# A nanobody against S-adenosylmethionine decarboxylase

The starting design is a 126-residue nanobody (VHH) that sits against a helix of S-adenosylmethionine decarboxylase from Cyanophyceae, using its CDR2 and CDR3 loops. All structures and effects on binding here are a prediction model's estimates, not measurements.

Target sequence: MNIYQCNLSKVRSRDRIVTFLNRLCSEILDMKMYGEPLLERFGQNRPINTGYTIVQLVETSSIVAHFSELNNSVYLEIFSCKPYDPNIVSDFCCNYFEAETVEQYFLERK

Starting design: QVQLVESGGGLVQAGDSLRLSCAASGRPLGNDLLGWFRQALGKEREFVAVINWKVGITYYTDSVKGRFTISRDNAKNTVYLQMNSLKPEDTAVYYCARAGPEGLIFNFLPENVDYWGQGTQVTVSS

Predicted structure:
């Protein structure tokens, strides 16, 4: 999913991104995180891409997100073997980052 | 001074359609949730459908998926419930519900609703 017009203070904050990830996994997806998130801030070579990137392994699944500080945007992908409702996830993400709009892309695999 | 005013209930035959309306007034809707619960005689109030006002994300209970559609009209501060292919099991009092800006669809439960409408009766005869 892509969420736009987010609260920049959350999009650029390591601590608030970690809080987001913990809440998403425990409260919304009910998935245990495996190990620490891979979390790094990039943008030295391409300022339009300045912001954090996260990769988190969860039981049988992964969460990847990119946080664009220039665009106040979050680009989130959940690859999961466990079923989840994309509308519930999108509602939480938009609420947490105070987004104005969302583009949802959901592919079900048999 | 928040108010929710439902309309559009009535008596219909199985297979018919009805459209419920809920006009919201008082404080601006913002990031509130608006939705519908229903209560059949002798049963608990159950969730039907909800919409996040700001971004338009919707969610439905399984028994109405594909038959009911929740929508909004930003200009009128109104949510609608379009009920198609009505069944006798849909007979209930339908309540409009509003939850504040920190409400999540995941937690849209009767105990977390801030404001209720008076309800409108929907009766589906076989």
């Amino acid at each position: 999913m892509n969420i736009y017009q987010c609260n920049l203070s959350k999009v650029r904050s390591r601590d608030r991104i970690v809080t987001f990830l913990n809440r998403l996994c425990s409260e919304i997806l009910d998935m245990k995180m495996y190990g620490e998130p891979l979390l790094e801030r990039f943008g030295q070579n391409r300022p339009i891409n300045t912001g954090y990137t996260i990769v988190q392994l969860v039981e049988t699944s992964s969460i990847v997100a990119h946080f664009s500080e220039l665009n106040n945007s979050v680009y989130l992908e959940i690859f999961s073997c466990k079923p989840y409702d994309p509308n519930i996830v999108s509602d939480f993400c938009c609420n947490y980052f105070e987004a104005e709009t969302v583009e949802q892309y959901f592919l079900e695999r048999k | 001074q928040v108010q929710l005013v439902e309309s559009g209930g009535g008596l219909v035959q199985a297979g018919d359609s009805l459209r419920l309306s809920c006009a919201a007034s008082g404080r601006p809707l913002g990031n509130d949730l608006l939705g519908w619960f229903r209560q059949a005689l002798g049963k608990e109030r159950e969730f039907v459908a909800v919409i996040n006002w700001k971004v338009g994300i919707t969610y439905y209970t399984d028994s109405v998926k594909g038959r009911f559609t929740i929508s909004r009209d930003n200009a009128k501060n109104t949510v609608y419930l379009q009920m198609n292919s009505l069944k006798p099991e849909d007979t209930a009092v339908y309540y409009c519900a509003r939850a504040g800006p920190e409400g999540l669809i995941f937690n849209f439960l009767p105990e977390n609703v801030d404001y209720w409408g008076q309800g409108t009766q929907v009766t589906v005869s076989s």

Residues are numbered sequentially along each chain, without an antibody numbering scheme.

The target helix runs through Asn87 to Asn95, and its Asp91 accepts hydrogen bonds from the binder's Asn52 and the backbone of Ile105. In CDR2, Ile57 lies between this helix and a neighbouring strand, while Lys54 forms a salt bridge with target Glu100 on that strand. In CDR3, Leu104 covers target Phe92 and Asn95, and Phe106 meets target Ile28 and Ile88.

Each trial mutates the current lead, the best design up to that point. Mutations always refer to the binder.

## Trial 1: Val55Tyr + Ile57Tyr + Thr58Ser

Introduced into the starting design, Val55Tyr + Ile57Tyr + Thr58Ser produces a predicted loss in binding. In the lead, Val55 rests against target Cys94, Ile57 against target Asn87, Ser90, Asp91 and Val102, and the backbone of Thr58 hydrogen-bonds to target Asn87. The variant cannot be placed reliably. Two tyrosines may crowd this surface, but no single mutation can be blamed.

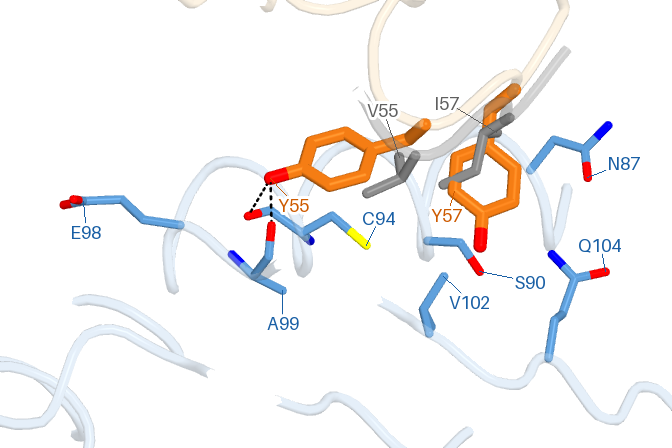
Ile57Tyr and Val55Tyr near target Asn87, Ser90, Cys94 and Val102, with old side chains gray, new ones orange and target residues blue. In every panel, a dashed line is a polar contact in that particular model; the text counts only contacts that most of the models share.

## Trial 2: Asn52Asp

The binder is changed by Asn52Asp, and severe impairment of binding is predicted. The Asn52 amide can donate a hydrogen bond to target Asp91. Aspartate ordinarily cannot, and it brings a like charge, which probably explains why no dependable binding mode emerges.

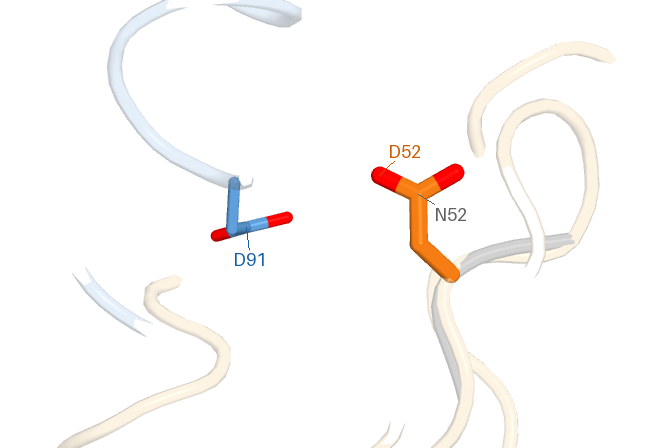
Asn52Asp beside target Asp91, overlaid on the earlier design's pose.

## Trial 3: Ile105Val

The Ile105Val variant is predicted to be a far weaker binder than the current lead. Ile105 touches target Asp91 and hydrogen-bonds to it through the backbone. Valine could keep that bond, yet the variant's placement is uncertain. The missing carbon may help seat CDR3, though the contacts hardly explain so large an effect.

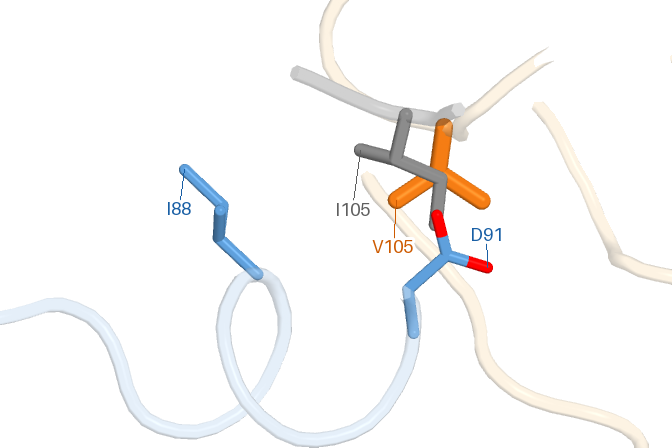
Ile105Val with target Ile88 and Asp91.

## Trial 4: Thr58Arg + Tyr59Phe + Phe106Leu

Under Thr58Arg + Tyr59Phe + Phe106Leu, predicted affinity goes up. Arg58 keeps the backbone hydrogen bond to target Asn87, and Phe59 stays against target Asp85 and Ile88 without the tyrosine hydroxyl. Leu106 retains target Ile88 but gives up Ile28, while the binder's Ile105 now also reaches Ile88.

Closer nonpolar packing around target Ile88 is a plausible cause, but the mutations' contributions cannot be separated. All three are carried forward in the new lead.

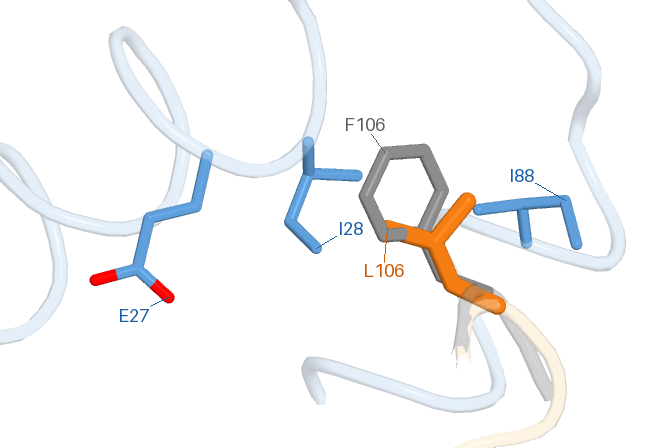
Phe106Leu with target Glu27, Ile28 and Ile88.

## Trial 5: Leu33Met + Leu104Phe + Ile105Tyr

After Leu33Met + Leu104Phe + Ile105Tyr, the binder is expected to hold the target much more loosely than the current lead does. Leu33, in CDR1, only grazes target Asp91, whereas Leu104 and Ile105 together cover target Ile88, Asp91, Phe92 and Asn95. The variant finds no convincing position. Adjacent aromatic rings may be too bulky here, although this trial isolates neither.

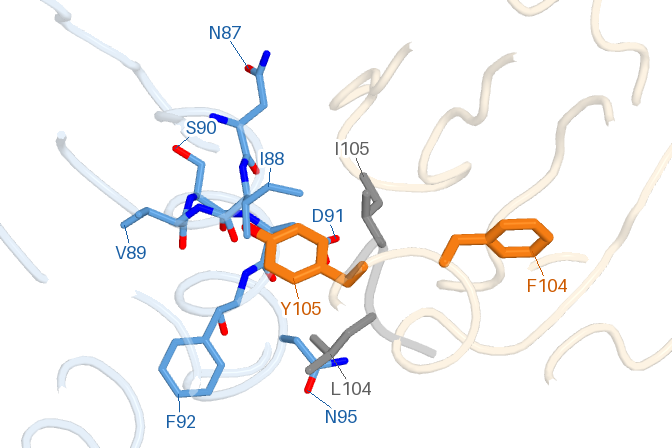
Ile105Tyr and Leu104Phe near target Ile88, Asp91, Phe92 and Asn95, overlaid on the earlier pose.

## Trial 6: Leu33Lys + Ile57Leu + Phe59Gly

Against the target, the Leu33Lys + Ile57Leu + Phe59Gly form is predicted to perform far worse than the current lead. Glycine removes the ring that covers target Asp85 and Ile88, leucine shifts the branch point of the side chain facing target Ser90 and Val102, and lysine adds charge near target Asp91. Any of these could account for the poorly defined complex.

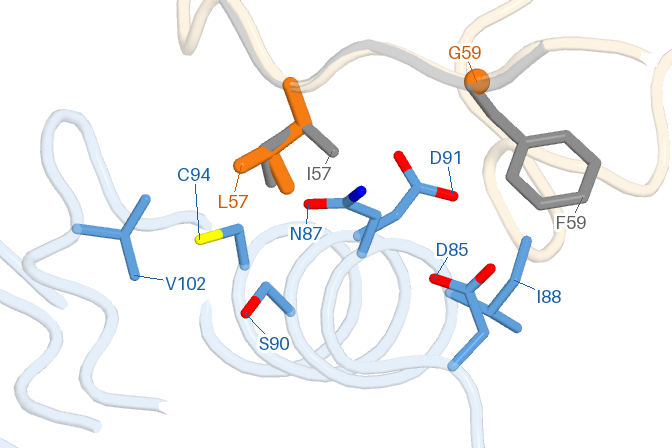
Ile57Leu and Phe59Gly near target Asp85, Ile88, Ser90 and Val102, overlaid on the earlier pose.

## Trial 7: Leu104Phe

Introduced alone into the current lead, Leu104Phe produces a large predicted loss in binding. Leu104 fits against target Asp91, Phe92 and Asn95, but with phenylalanine the arrangement becomes unreliable. Both residues are hydrophobic, so size or shape is the likely problem. This mutation could by itself account for the outcome of trial 5.

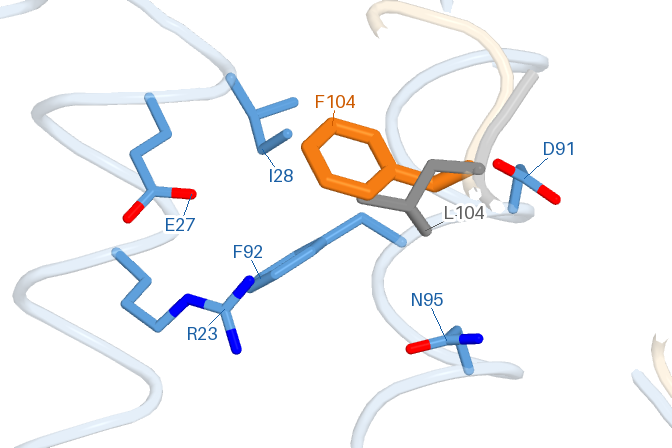
Leu104Phe near target Ile28, Asp91, Phe92 and Asn95.

## Trial 8: Leu106Arg

The binder is changed by Leu106Arg, and what follows in the model is a marked impairment of binding. Leu106 contacts target Ile88, whereas the arginine variant has no well-supported pose. Leads have carried both phenylalanine and leucine here, suggesting that this nonpolar patch is ill suited to a long, charged side chain.

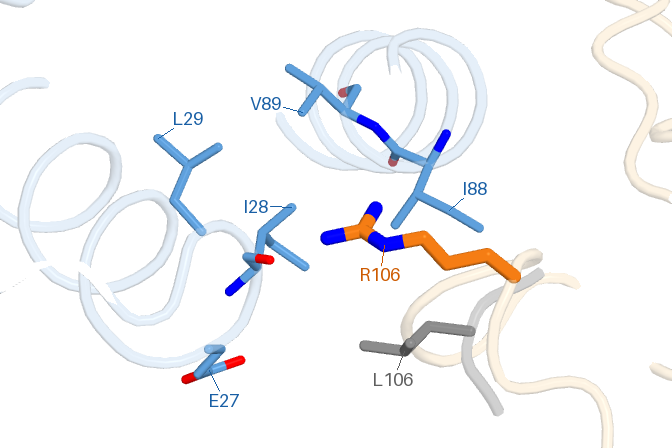
Leu106Arg near target Glu27, Ile28 and Ile88, overlaid on the earlier pose.

## Trial 9: Leu33Asp

The Leu33Asp variant, set against the current lead, is a much weaker binder by prediction. Leu33 has only marginal contact with target Asp91, yet replacing it leaves the complex unresolved. Aspartate may repel Asp91, or the leucine may support the binder's own loops. The second explanation would also fit the methionine and lysine variants, though they carry other mutations.

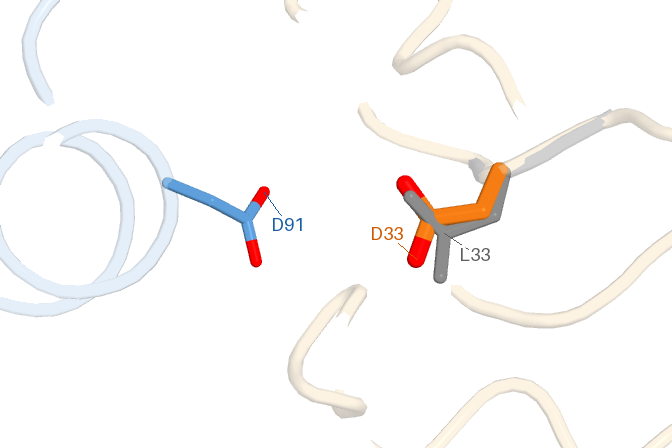
Leu33Asp and target Asp91, overlaid on the earlier pose.

## Trial 10: Ile57Asn

Under Ile57Asn, computed affinity drops steeply. Ile57 bridges target Asn87, Ser90 and Asp91 on the helix and Val102 on the strand, while the variant docks in no trustworthy way. Although much of this site is polar, an amide apparently cannot replace the fit of the branched hydrocarbon.

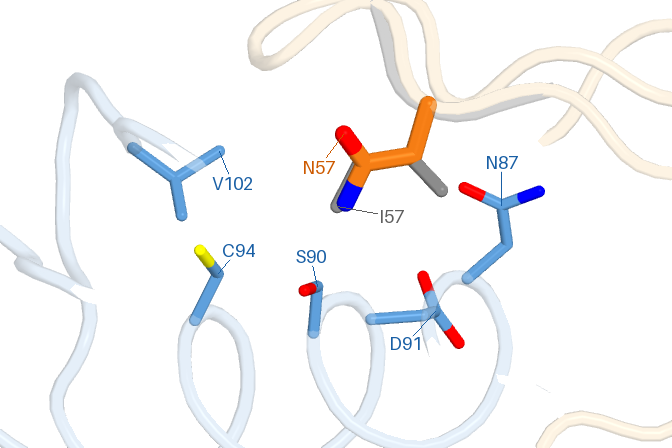
Ile57Asn near target Asn87, Ser90, Asp91 and Val102, overlaid on the earlier pose.

## Trial 11: Glu102Leu

After Glu102Leu, the binder is predicted to grip the target far more loosely than the current lead does. The binder's Glu102 merely brushes target Asn95, and the leucine variant has no settled placement. That slight contact does not explain the loss, which may arise from the conformation of CDR3.

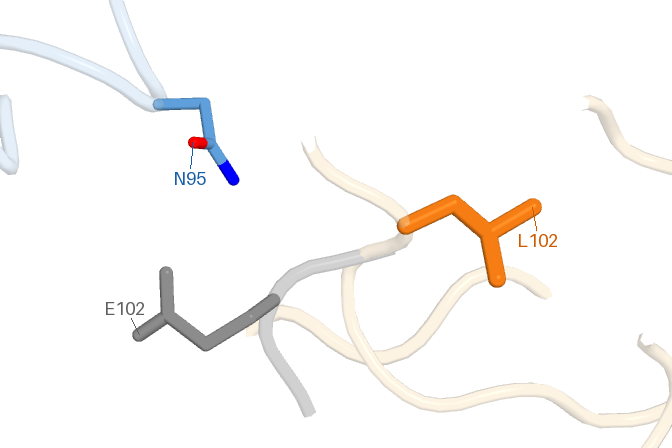
Glu102Leu and target Asn95, overlaid on the earlier pose.

## Trial 12: Asn52His

The Asn52His form performs far worse than the current lead in the prediction. The hydrogen bond from Asn52 to target Asp91 gives way to an uncertain interface. Histidine can donate hydrogen bonds, but its rigid, mostly neutral ring may be unable to present a donor at the required angle.

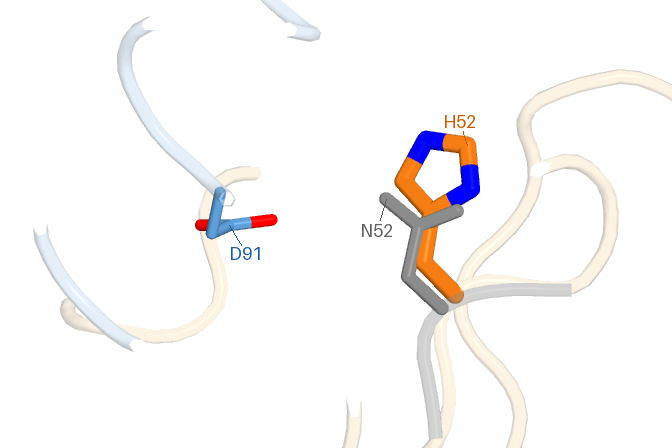
Asn52His beside target Asp91.

## Trial 13: Gly103Val

Introduced into the current lead, Gly103Val produces a predicted gain in binding. Gly103 lightly touches target Asn95, and Val103 makes no persistent target contact. However, the backbone of the binder's Pro101 gains a hydrogen bond to Asn95. Valine restricts backbone motion more than glycine, so it may hold CDR3 in a favorable shape. The mutation is carried forward.

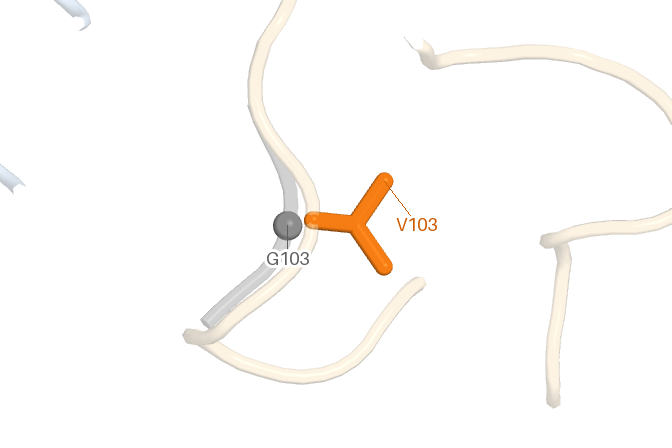
Gly103Val, with no target residue close enough to be drawn.

## Trial 14: Leu104Gln

The binder is changed by Leu104Gln, and binding is expected to suffer badly. Leu104 lies against target Phe92 and Asn95, but the glutamine variant cannot be positioned with assurance. Taken with Leu104Phe, this suggests that the site needs both the nonpolar character and the shape of leucine.

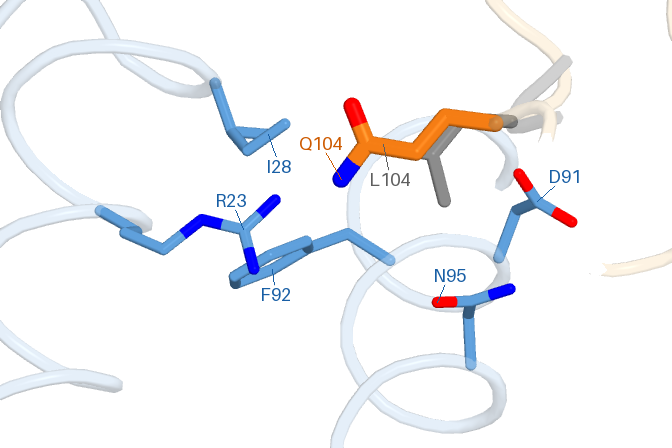
Leu104Gln near target Asp91, Phe92 and Asn95, overlaid on the earlier pose.

## Trial 15: Asn52Arg

The Asn52Arg variant is predicted to be a stronger binder than the current lead. In that lead, Asn52 has only a faint contact with target Asp91, whereas Arg52 forms a salt bridge with it. Arginine probably suits this carboxylate because it combines positive charge with flexible reach, which neither aspartate nor histidine offers. The mutation is carried forward.

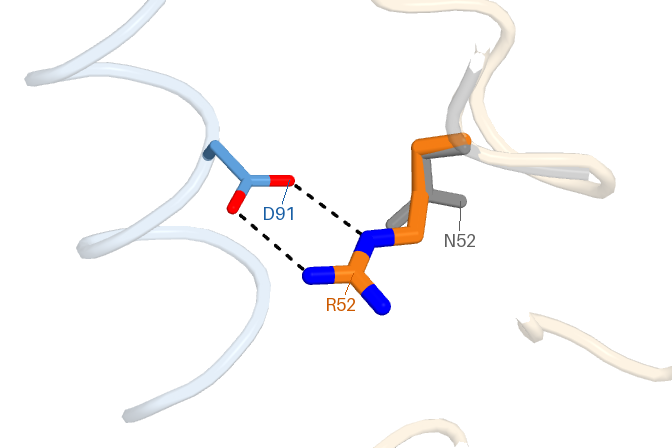
Asn52Arg beside target Asp91.

## Trial 16: Ile57Phe

Under Ile57Phe, predicted affinity falls sharply. Phe57 keeps target Ser90, Asp91 and Val102 but exchanges Asn87 for Cys94. The binder's Arg58 regains a backbone hydrogen bond to target Asn87 that had lapsed in the lead, while Val55 loses contact with target Glu100. The ring may displace CDR2, though these shifts do not fully explain the size of the loss. The lead keeps isoleucine.

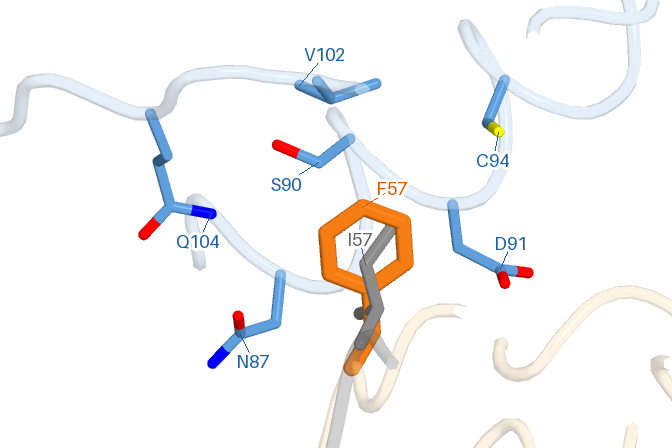
Ile57Phe near target Asn87, Ser90, Asp91, Cys94 and Val102.

## The final design

The best design comes from trial 15 and carries Asn52Arg + Thr58Arg + Tyr59Phe + Gly103Val + Phe106Leu. It is predicted to bind far better than the starting design, with a confidently modelled interface.

Final design: QVQLVESGGGLVQAGDSLRLSCAASGRPLGNDLLGWFRQALGKEREFVAVIRWKVGIRFYTDSVKGRFTISRDNAKNTVYLQMNSLKPEDTAVYYCARAGPEVLILNFLPENVDYWGQGTQVTVSS

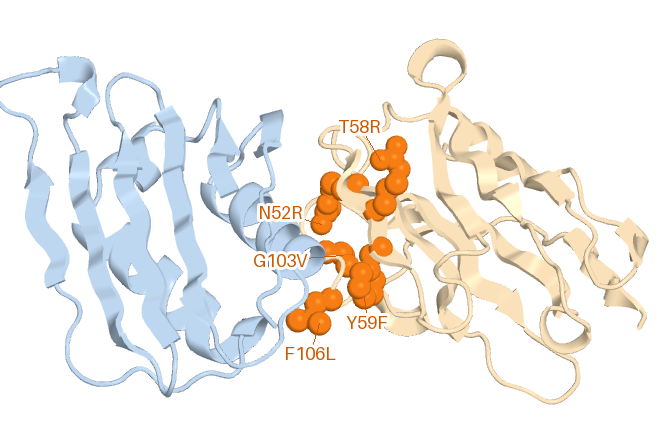
The whole final complex, with the target pale blue, the binder pale orange and side chains that differ from the start as orange spheres.

## What this target wants from a binder

The predictions favor positive charge opposite the target's acidic residues: Arg52 for Asp91 and Lys54 for Glu100, although Lys54 is never varied. They also favor closely fitted nonpolar side chains. The binder's Ile57 spans helix and strand, Leu104 covers target Phe92 and Asn95, and Phe59, Ile105 and Leu106 gather around target Ile88. Backbone hydrogen bonds from Ile105 to target Asp91 and from Pro101 to target Asn95 complete the interface, the latter apparently helped by valine at binder position 103.

The predictions disfavor aspartate near target Asp91, histidine at binder position 52, aromatic or polar replacements at 57 and 104, a shorter side chain at 105, and arginine at 106. They also argue for keeping the binder's Leu33 and Glu102, despite how little either touches the target.